# Design review: a minibinder for a DUF3060 domain-containing protein

The target was a DUF3060 domain-containing protein from Mycobacterium yunnanensis.

Target sequence: MHVRSWRLLVAAMGATVLAGCSDSGAPTVTAGSSGVQVEIANTINYGSVGTTTEIDCADGKSLTVGGSNNTLQVKGRCTNVNVGGADNKLTFAEITDALNVVGLNNTVSYSAGQPRVEDTGAGNSIRRG

Starting binder, 74 residues: SDNEKLVKELEELIDDFKEGKLSFEEALKKMIETAKKYNPGLAENFEIMVKRIKEQGVPEYKGLKIIYNFAKNQ

Predicted starting complex, target first:
Amino acid sequence: MHVRSWRLLVAAMGATVLAGCSDSGAPTVTAGSSGVQVEIANTINYGSVGTTTEIDCADGKSLTVGGSNNTLQVKGRCTNVNVGGADNKLTFAEITDALNVVGLNNTVSYSAGQPRVEDTGAGNSIRRG
Amino acid sequence: SDNEKLVKELEELIDDFKEGKLSFEEALKKMIETAKKYNPGLAENFEIMVKRIKEQGVPEYKGLKIIYNFAKNQ
């Protein structure tokens, strides 16, 4: 059953405003792929394997990619990005503060921003452009 | 948390490897088993990373540290 995650906005609706408008372009979950985004404290956690999807940092969310073999287009303005796992291909519109890559054979590019960049893994390719 | 327990046990496995108490293969196997115990969602990624470490000829100690650092950032 594909559950469109009913985002249980915590009952304190006035305390939390999700900056994300519902993306009216249907997020595509590829058949046989399980792309689950779990957001806690303004950080999106993405641990799926073998997916192709889009992630939206919106206006300053952070992103942790712990999965492998993903191809992700990341839009919006990401503050802190952590990339683990193996064989991910990630394209970011903007990273502002930090990019930390700890996995294997990840390809990461970003079009805007001047993050501090650290690579403590192996075989990773990180470029601005 | 369960991830903190995972990270702590991975550190112990690396120490055991450095002291010669575990071979590289034994350490890798125990790392996967520990992930299955505390954070099963990471176990699949550990298996993929282990395969790449071996295929690319990553130095043994560095390979173990990569897995440890990955877990720490989760």
């Amino acid at each position: 059953m594909h559950v469109r995650s009913w985002r249980l906005l915590v009952a304190a609706m006035g305390a939390t405003v999700l900056a994300g408008c519902s993306d009216s372009g249907a997020p595509t979950v590829t058949a046989g792929s399980s792309g689950v985004q779990v957001e806690i404290a303004n950080t999106i956690n993405y641990g799926s394997v073998g997916t192709t999807t889009e992630i939206d940092c919106a206006d300053g969310k952070s992103l942790t990619v712990g999965g492998s073999n993903n191809t992700l287009q990341v839009k919006g303005r990401c503050t802190n990005v952590n990339v683990g796992g193996a064989d991910n291909k990630l394209t970011f519109a903007e990273i502002t503060d930090a990019l930390n890559v700890v996995g294997l054979n990840n390809t990461v590019s970003y079009s805007a921003g001047q993050p501090r960049v650290e690579d403590t893994g192996a075989g990773n390719s990180i470029r601005r452009g | 948390s369960d991830n903190e327990k995972l990270v702590k046990e991975l550190e112990e496995l690396i120490d055991d490897f450095k002291e010669g108490k575990l071979s590289f293969e034994e350490a890798l196997k125990k790392m996967i088993e520990t992930a299955k115990k505390y954070n099963p969602g990471l176990a699949e990624n550990f298996e993929i990373m282990v395969k790449r470490i071996k295929e690319q000829g990553v130095p043994e100690y560095k390979g173990l540290k990569i897995i440890y650092n990955f877990a720490k950032n989760q």

All structures and binding outcomes described here came from computation, and none was measured.

Step 1. Mutating Asn73 to Gln, in the binder's fourth helix, was predicted to enhance affinity by a large margin. Asn73 had only grazed the target's Thr64, Asn82, Asn100 and Val102. Gln73 rested against Asn82 and Val102 and formed a hydrogen bond to the backbone of Asn100. Glutamine carries the same amide one methylene farther out, and that reach probably turned a near miss into a useful contact. This design became the incumbent.

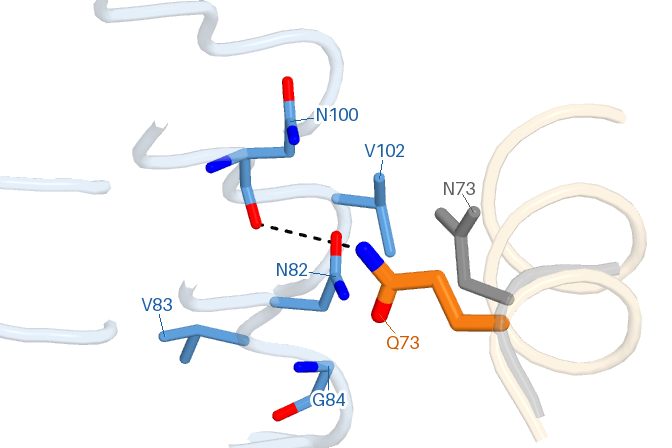
Asn73 to Gln near target Asn82, Asn100 and Val102, with the old side chain in gray, the new one in orange and the target's residues in blue. In every panel, a dashed line is a polar contact in that particular model; the text goes by what most predictions agree on, which may be fewer bonds.

Step 2. With Lys62 changed to Gly in helix 4, predicted affinity declined. The lysine had made a hydrogen bond to the backbone of target Gly121, while glycine made no lasting contact. Losing that bond was the likely cost, although glycine's flexibility may also have unsettled the helix. Lys62 was kept.

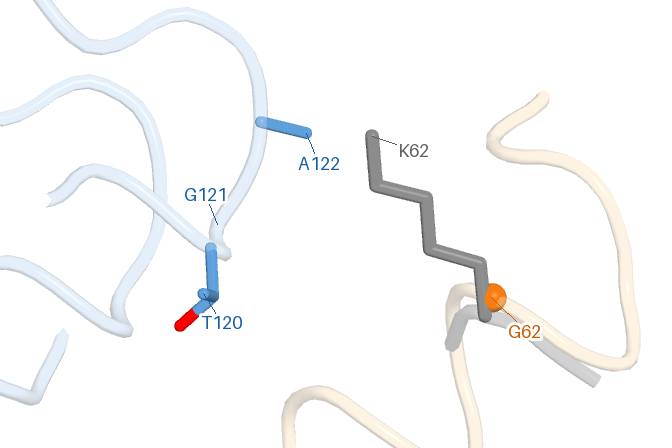
Lys62 to Gly beside target Thr120, Gly121 and Ala122.

Step 3. Given Gln56 to Met in helix 3, modelled binding rose. The glutamine had offered a hydrogen bond to target Asn105. Methionine gave that up and lay against Leu104, Asn105 and Ala122 instead. Its flexible side chain apparently gained more by covering these loops, out to Ala122, than the polar contact had been worth. Met56 joined Gln73 in the incumbent.

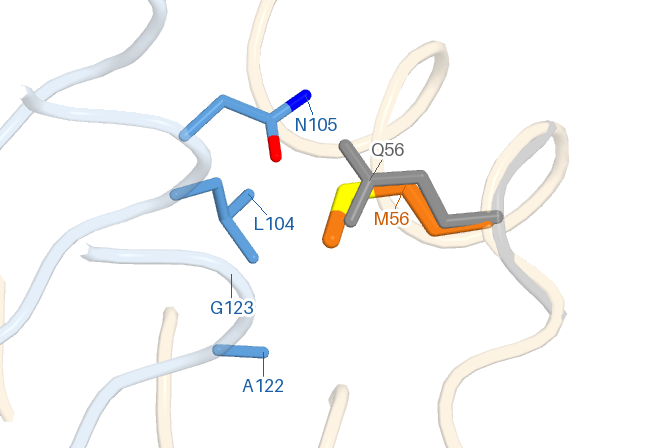
Gln56 to Met near target Leu104, Asn105 and Ala122, with the old binder superimposed on the new pose.

Step 4. When Ile53 was changed to Val in helix 3, the model showed steady binding. Both branched, nonpolar side chains touched target Leu104, so the extra carbon of isoleucine seemed dispensable. With no gain, the incumbent kept Ile53.

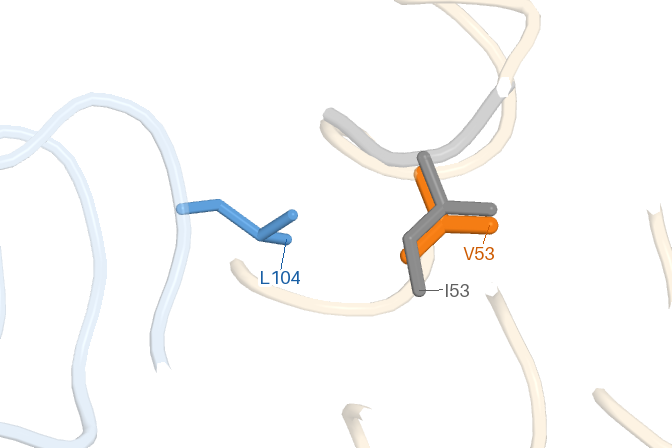
Ile53 to Val beside target Leu104.

Step 5. Incorporating Glu44 to Leu in helix 3 did not appreciably alter predicted affinity. Leucine leaned on target Val49, as glutamate had. A nonpolar residue might seem the better partner for valine, but the methylenes of glutamate may already have supplied what little this contact offered. Glu44 stayed.

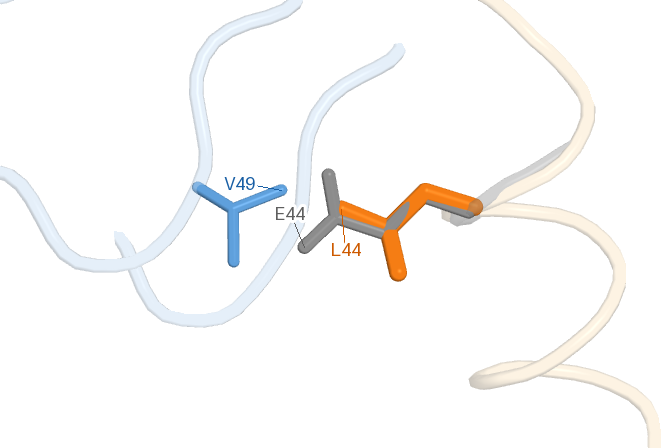
Glu44 to Leu beside target Val49.

Step 6. For Glu4 to Ala in helix 1, the predicted binding outlook was neutral. Glu4 had lain against target Arg4 in a salt bridge, and alanine had no stable contact. Elsewhere, binder Arg52 stopped packing against target Asp87. Neither loss registered, suggesting that the ion pair near the target's N-terminus contributed little. The mutation was not adopted.

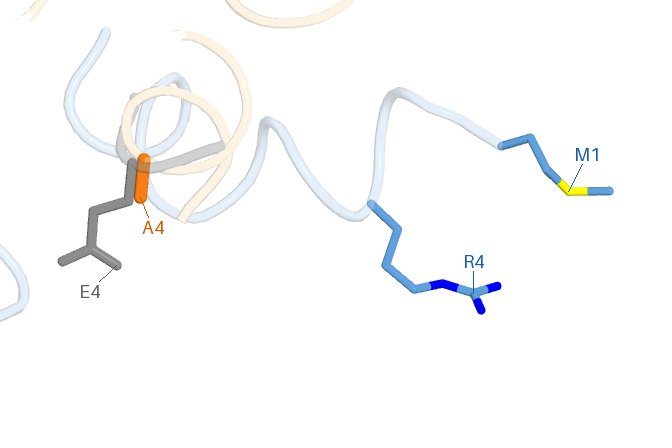
Glu4 to Ala near target Met1 and Arg4.

Step 7. Mutating Ile48 to Gln in helix 3 was predicted to reduce affinity sharply. Isoleucine had sat against target Val49 and Ser68, whereas glutamine held no consistent contact. Its neighbors suffered too: binder Glu44 left Val49, and binder Asn45 lost its contact with Gly67 and its hydrogen bond to the Ser68 backbone. The branched hydrocarbon probably seated this stretch of helix against the target's loops in a way that a flexible amide, which favors water, could not. Ile48 was retained.

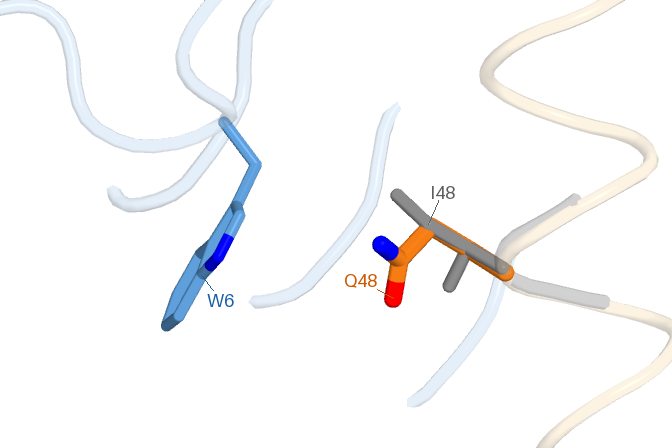
Ile48 to Gln with target Trp6 drawn and the old binder superimposed on the new pose.

Step 8. With Asp2 changed to Glu in helix 1, computed affinity held steady. Neither residue engaged the target in a sustained way, and the charge was conserved. The incumbent was unchanged.

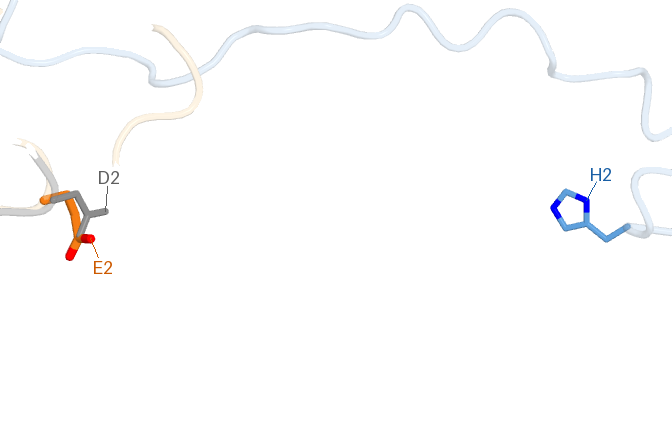
Asp2 to Glu near target His2.

Step 9. Given Glu4 to Lys, modelled binding stayed level. Reversing the charge removed the salt bridge and packing with target Arg4, and lysine found no regular partner. An important ion pair would hardly have tolerated this, so the result reinforced step 6. Glu4 remained.

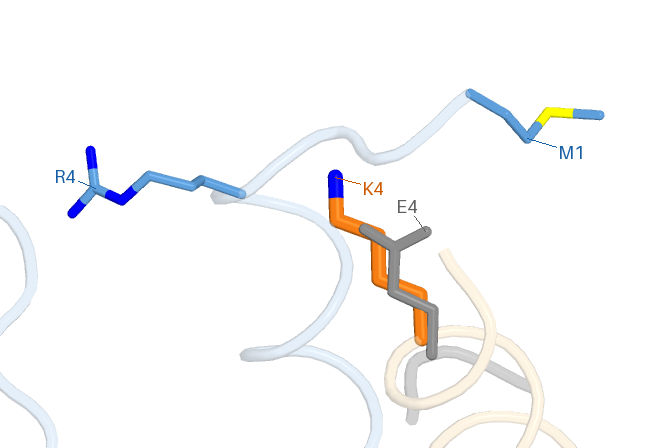
Glu4 to Lys near target Met1 and Arg4.

Step 10. When Asn69 was changed to Ile in helix 4, the model showed looser binding. Both residues lay against target Val102, but in the variant, binder Gln73 lost its hydrogen bond to the Asn100 backbone. Position 69 sits one helical turn from Gln73, so the branched side chain may have disturbed the arrangement gained in step 1. The incumbent kept Asn69.

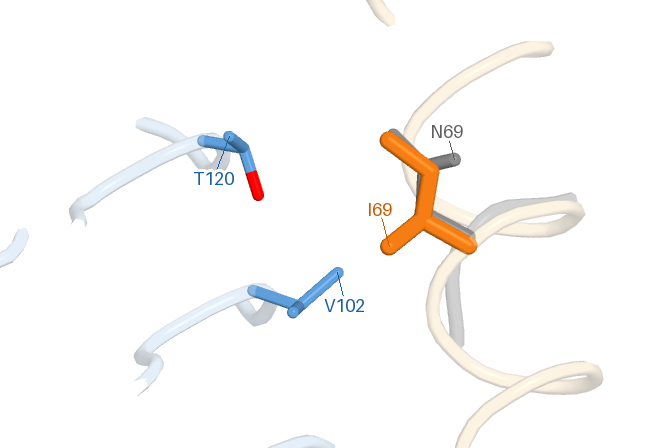
Asn69 to Ile near target Val102 and Thr120.

Step 11. Incorporating Phe70 to Arg in helix 4 reduced predicted affinity. The phenyl ring had covered target Gly66, Gly84 and Gly85. Arginine still touched Gly66 and Gly84 and added a hydrogen bond to the Gly66 backbone, but binder Met49 left Gly85, Glu44 left Val49, and Asn45 lost its bond to the Ser68 backbone. Glycines leave the main chain exposed, and a flat, nonpolar ring probably fitted that surface better than a long, charged chain. Phe70 stayed.

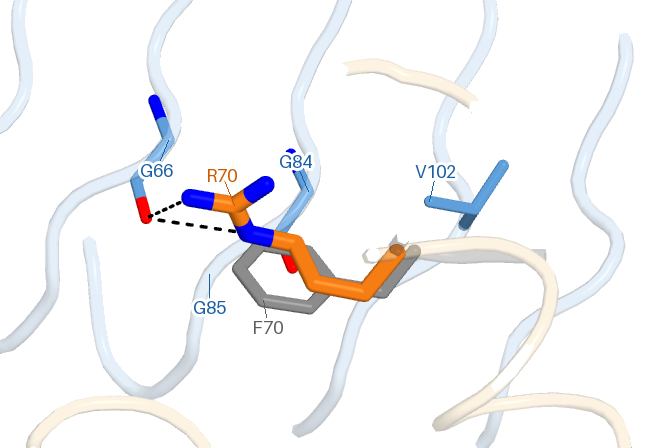
Phe70 to Arg near target Gly66, Gly84, Gly85 and Val102.

Step 12. For Glu4 to Val, the computed binding outlook was neutral. Valine, like alanine and lysine, gave up the interaction with target Arg4 without replacing it. The position seemed indifferent to charge and shape, and the incumbent stood.

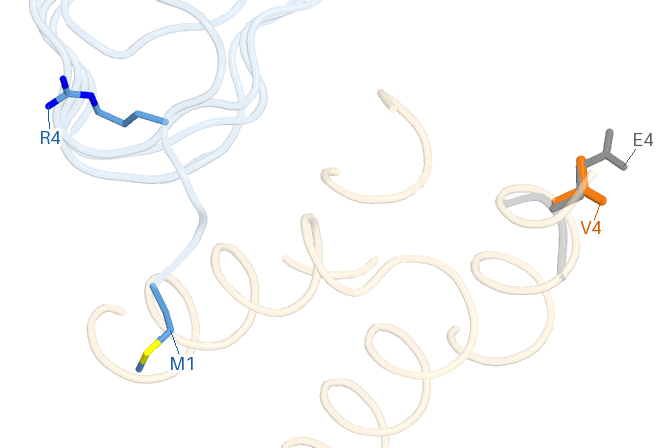
Glu4 to Val near target Met1 and Arg4.

Step 13. Mutating Phe46 to Tyr in helix 3 was predicted to enhance affinity. Neither ring made persistent contact with the target, and the adjacent binder residue Asn45 lost a hydrogen bond to the backbone of target Gly66. The contacts did not explain the gain. The added hydroxyl may have adjusted the binder's own packing, but that is conjecture. Tyr46 was carried forward with Met56 and Gln73.

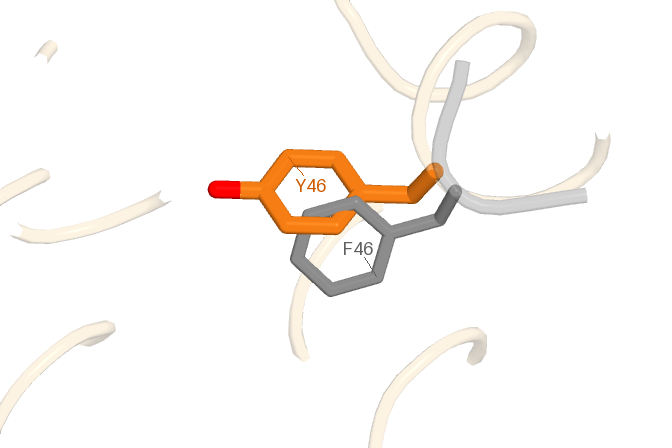
Phe46 to Tyr, with no target residue close enough to be drawn.

Step 14. With Met56 changed to Arg, predicted affinity held steady. Methionine had touched target Leu104, Asn105 and Ala122. Arginine gave up Leu104, formed a hydrogen bond to Asn105 and still reached Ala122. Both residues thus made a contact with Ala122 that the original glutamine had lacked, suggesting that reach mattered more here than being nonpolar. Met56 was kept.

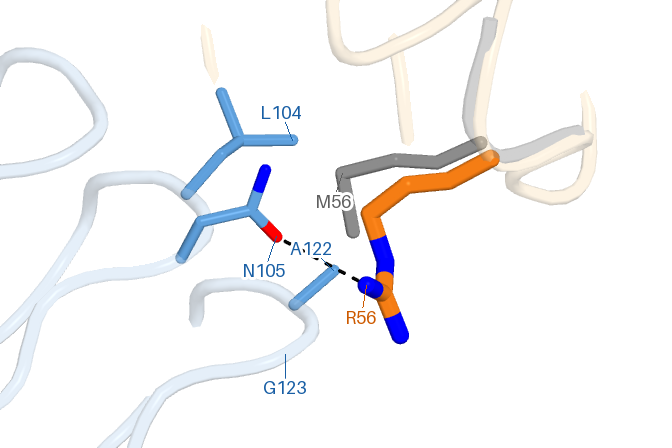
Met56 to Arg near target Leu104, Asn105 and Ala122.

Step 15. Given Gln74 to Ser at the binder's C-terminus, modelled binding stayed level. The glutamine had only brushed target Thr64 and Gly66, and the shorter serine made no dependable contact. There had apparently been little to lose, and the incumbent was unchanged.

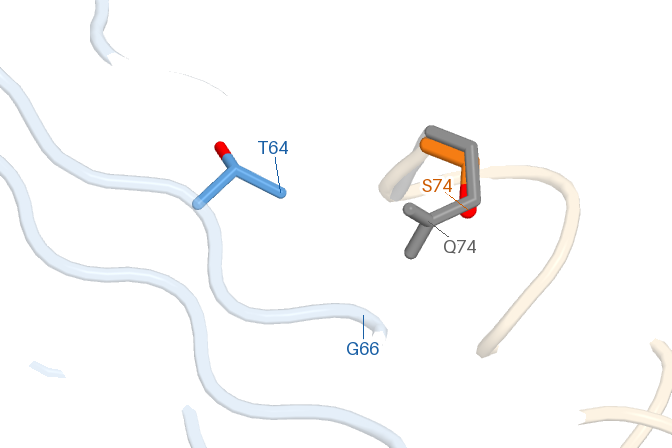
Gln74 to Ser near target Thr64 and Gly66.

Step 16. When Glu44 was changed to Ile, the model showed steady binding. Isoleucine only skimmed target Val49, where glutamate had made fuller contact. That this went unpenalized suggested the contact at position 44 was peripheral. Glu44 stayed.

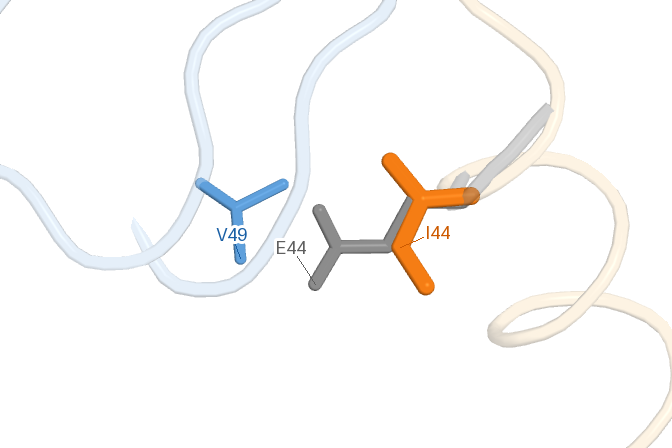
Glu44 to Ile beside target Val49.

Step 17. Incorporating Glu44 to Trp left predicted affinity essentially unchanged. The large indole rested on target Val49, as glutamate had, and picked up no other partner. Along with leucine and isoleucine, it suggested that added nonpolar surface had nothing further to bury here. The mutation was not adopted.

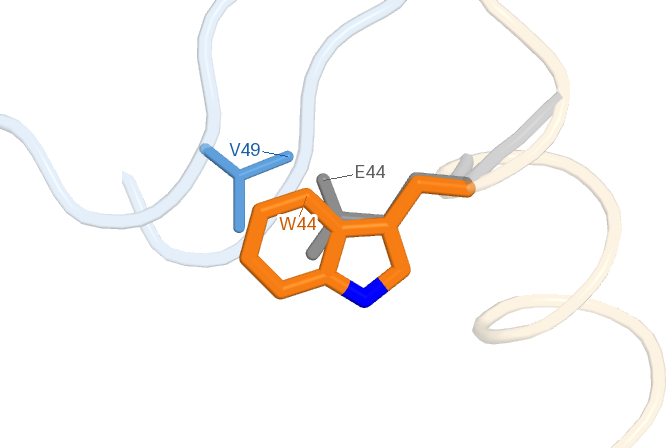
Glu44 to Trp beside target Val49.

Step 18. For Leu42 to Met, in the loop before helix 3, the predicted binding outlook was neutral. Methionine settled against target Gly47 and Gly66, which leucine had only grazed. Meanwhile, binder Glu44 left Val49, and Asn45 lost its contact with Gly67 and its bond to the Ser68 backbone. Gains and losses may have cancelled. The same neighboring contacts had vanished in step 7, so the large drop there more likely reflected the loss of Ile48 itself. Leu42 was retained.

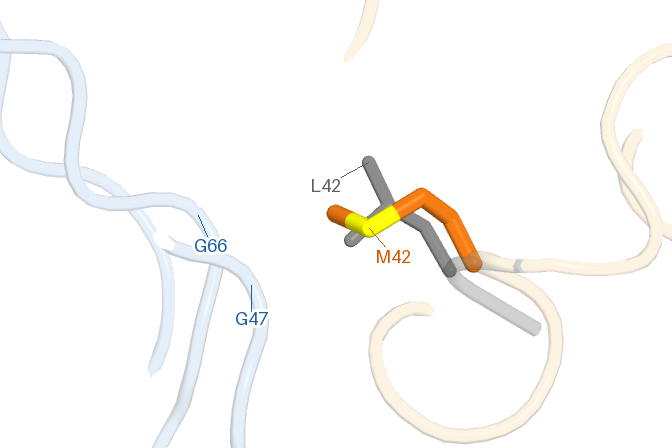
Leu42 to Met near target Gly47 and Gly66.

The best design overall was the incumbent from step 13, carrying Phe46 to Tyr, Gln56 to Met and Asn73 to Gln. It was predicted to bind far better than the starting design, and its interface was modelled with confidence.

Final binder: SDNEKLVKELEELIDDFKEGKLSFEEALKKMIETAKKYNPGLAENYEIMVKRIKEMGVPEYKGLKIIYNFAKQQ

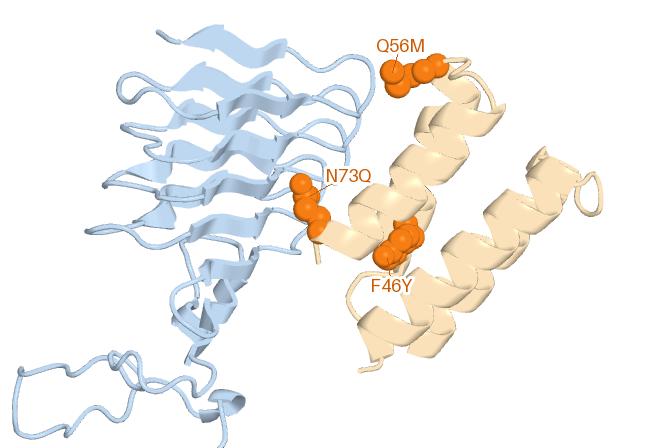
The whole final complex, with the target in pale blue, the binder in pale orange and the side chains that differ from the start as orange spheres.

For this target, the predictions favored a binder that laid helices 3 and 4 across its glycine-rich loops and adjoining strands, combining nonpolar packing with hydrogen bonds to exposed backbone. On helix 4, they favored Gln73, long enough to reach the target's Asn100 backbone, with Asn69 beside it against Val102. They also favored the flat ring of Phe70 over Gly66 and Gly84, and Lys62 bonded to the Gly121 backbone.

On helix 3, the predictions favored nonpolar Ile48 against target Val49 and Ser68, and a long side chain at position 56, Met or Arg, that reached Ala122. Ile or Val served at position 53 against Leu104. Tyr was preferred to Phe at position 46, for reasons that remained unclear. Other binder residues contributed contacts but were never mutated, so their preferences are unknown: Asn45 bonded to Ser68 and the Gly47 backbone, Met49 touched Gly85 and Leu104, Arg52 formed a salt bridge with Asp87, and Ile66 touched Leu104 and Gly121.

The predictions argued most strongly against polar Gln at binder position 48, and also against Gly at 62, Ile at 69 and Arg at 70. They gave no reward for the mutations tried at positions 2, 4, 42, 44 and 74, nor any sign that the salt bridge to target Arg4 needed preserving.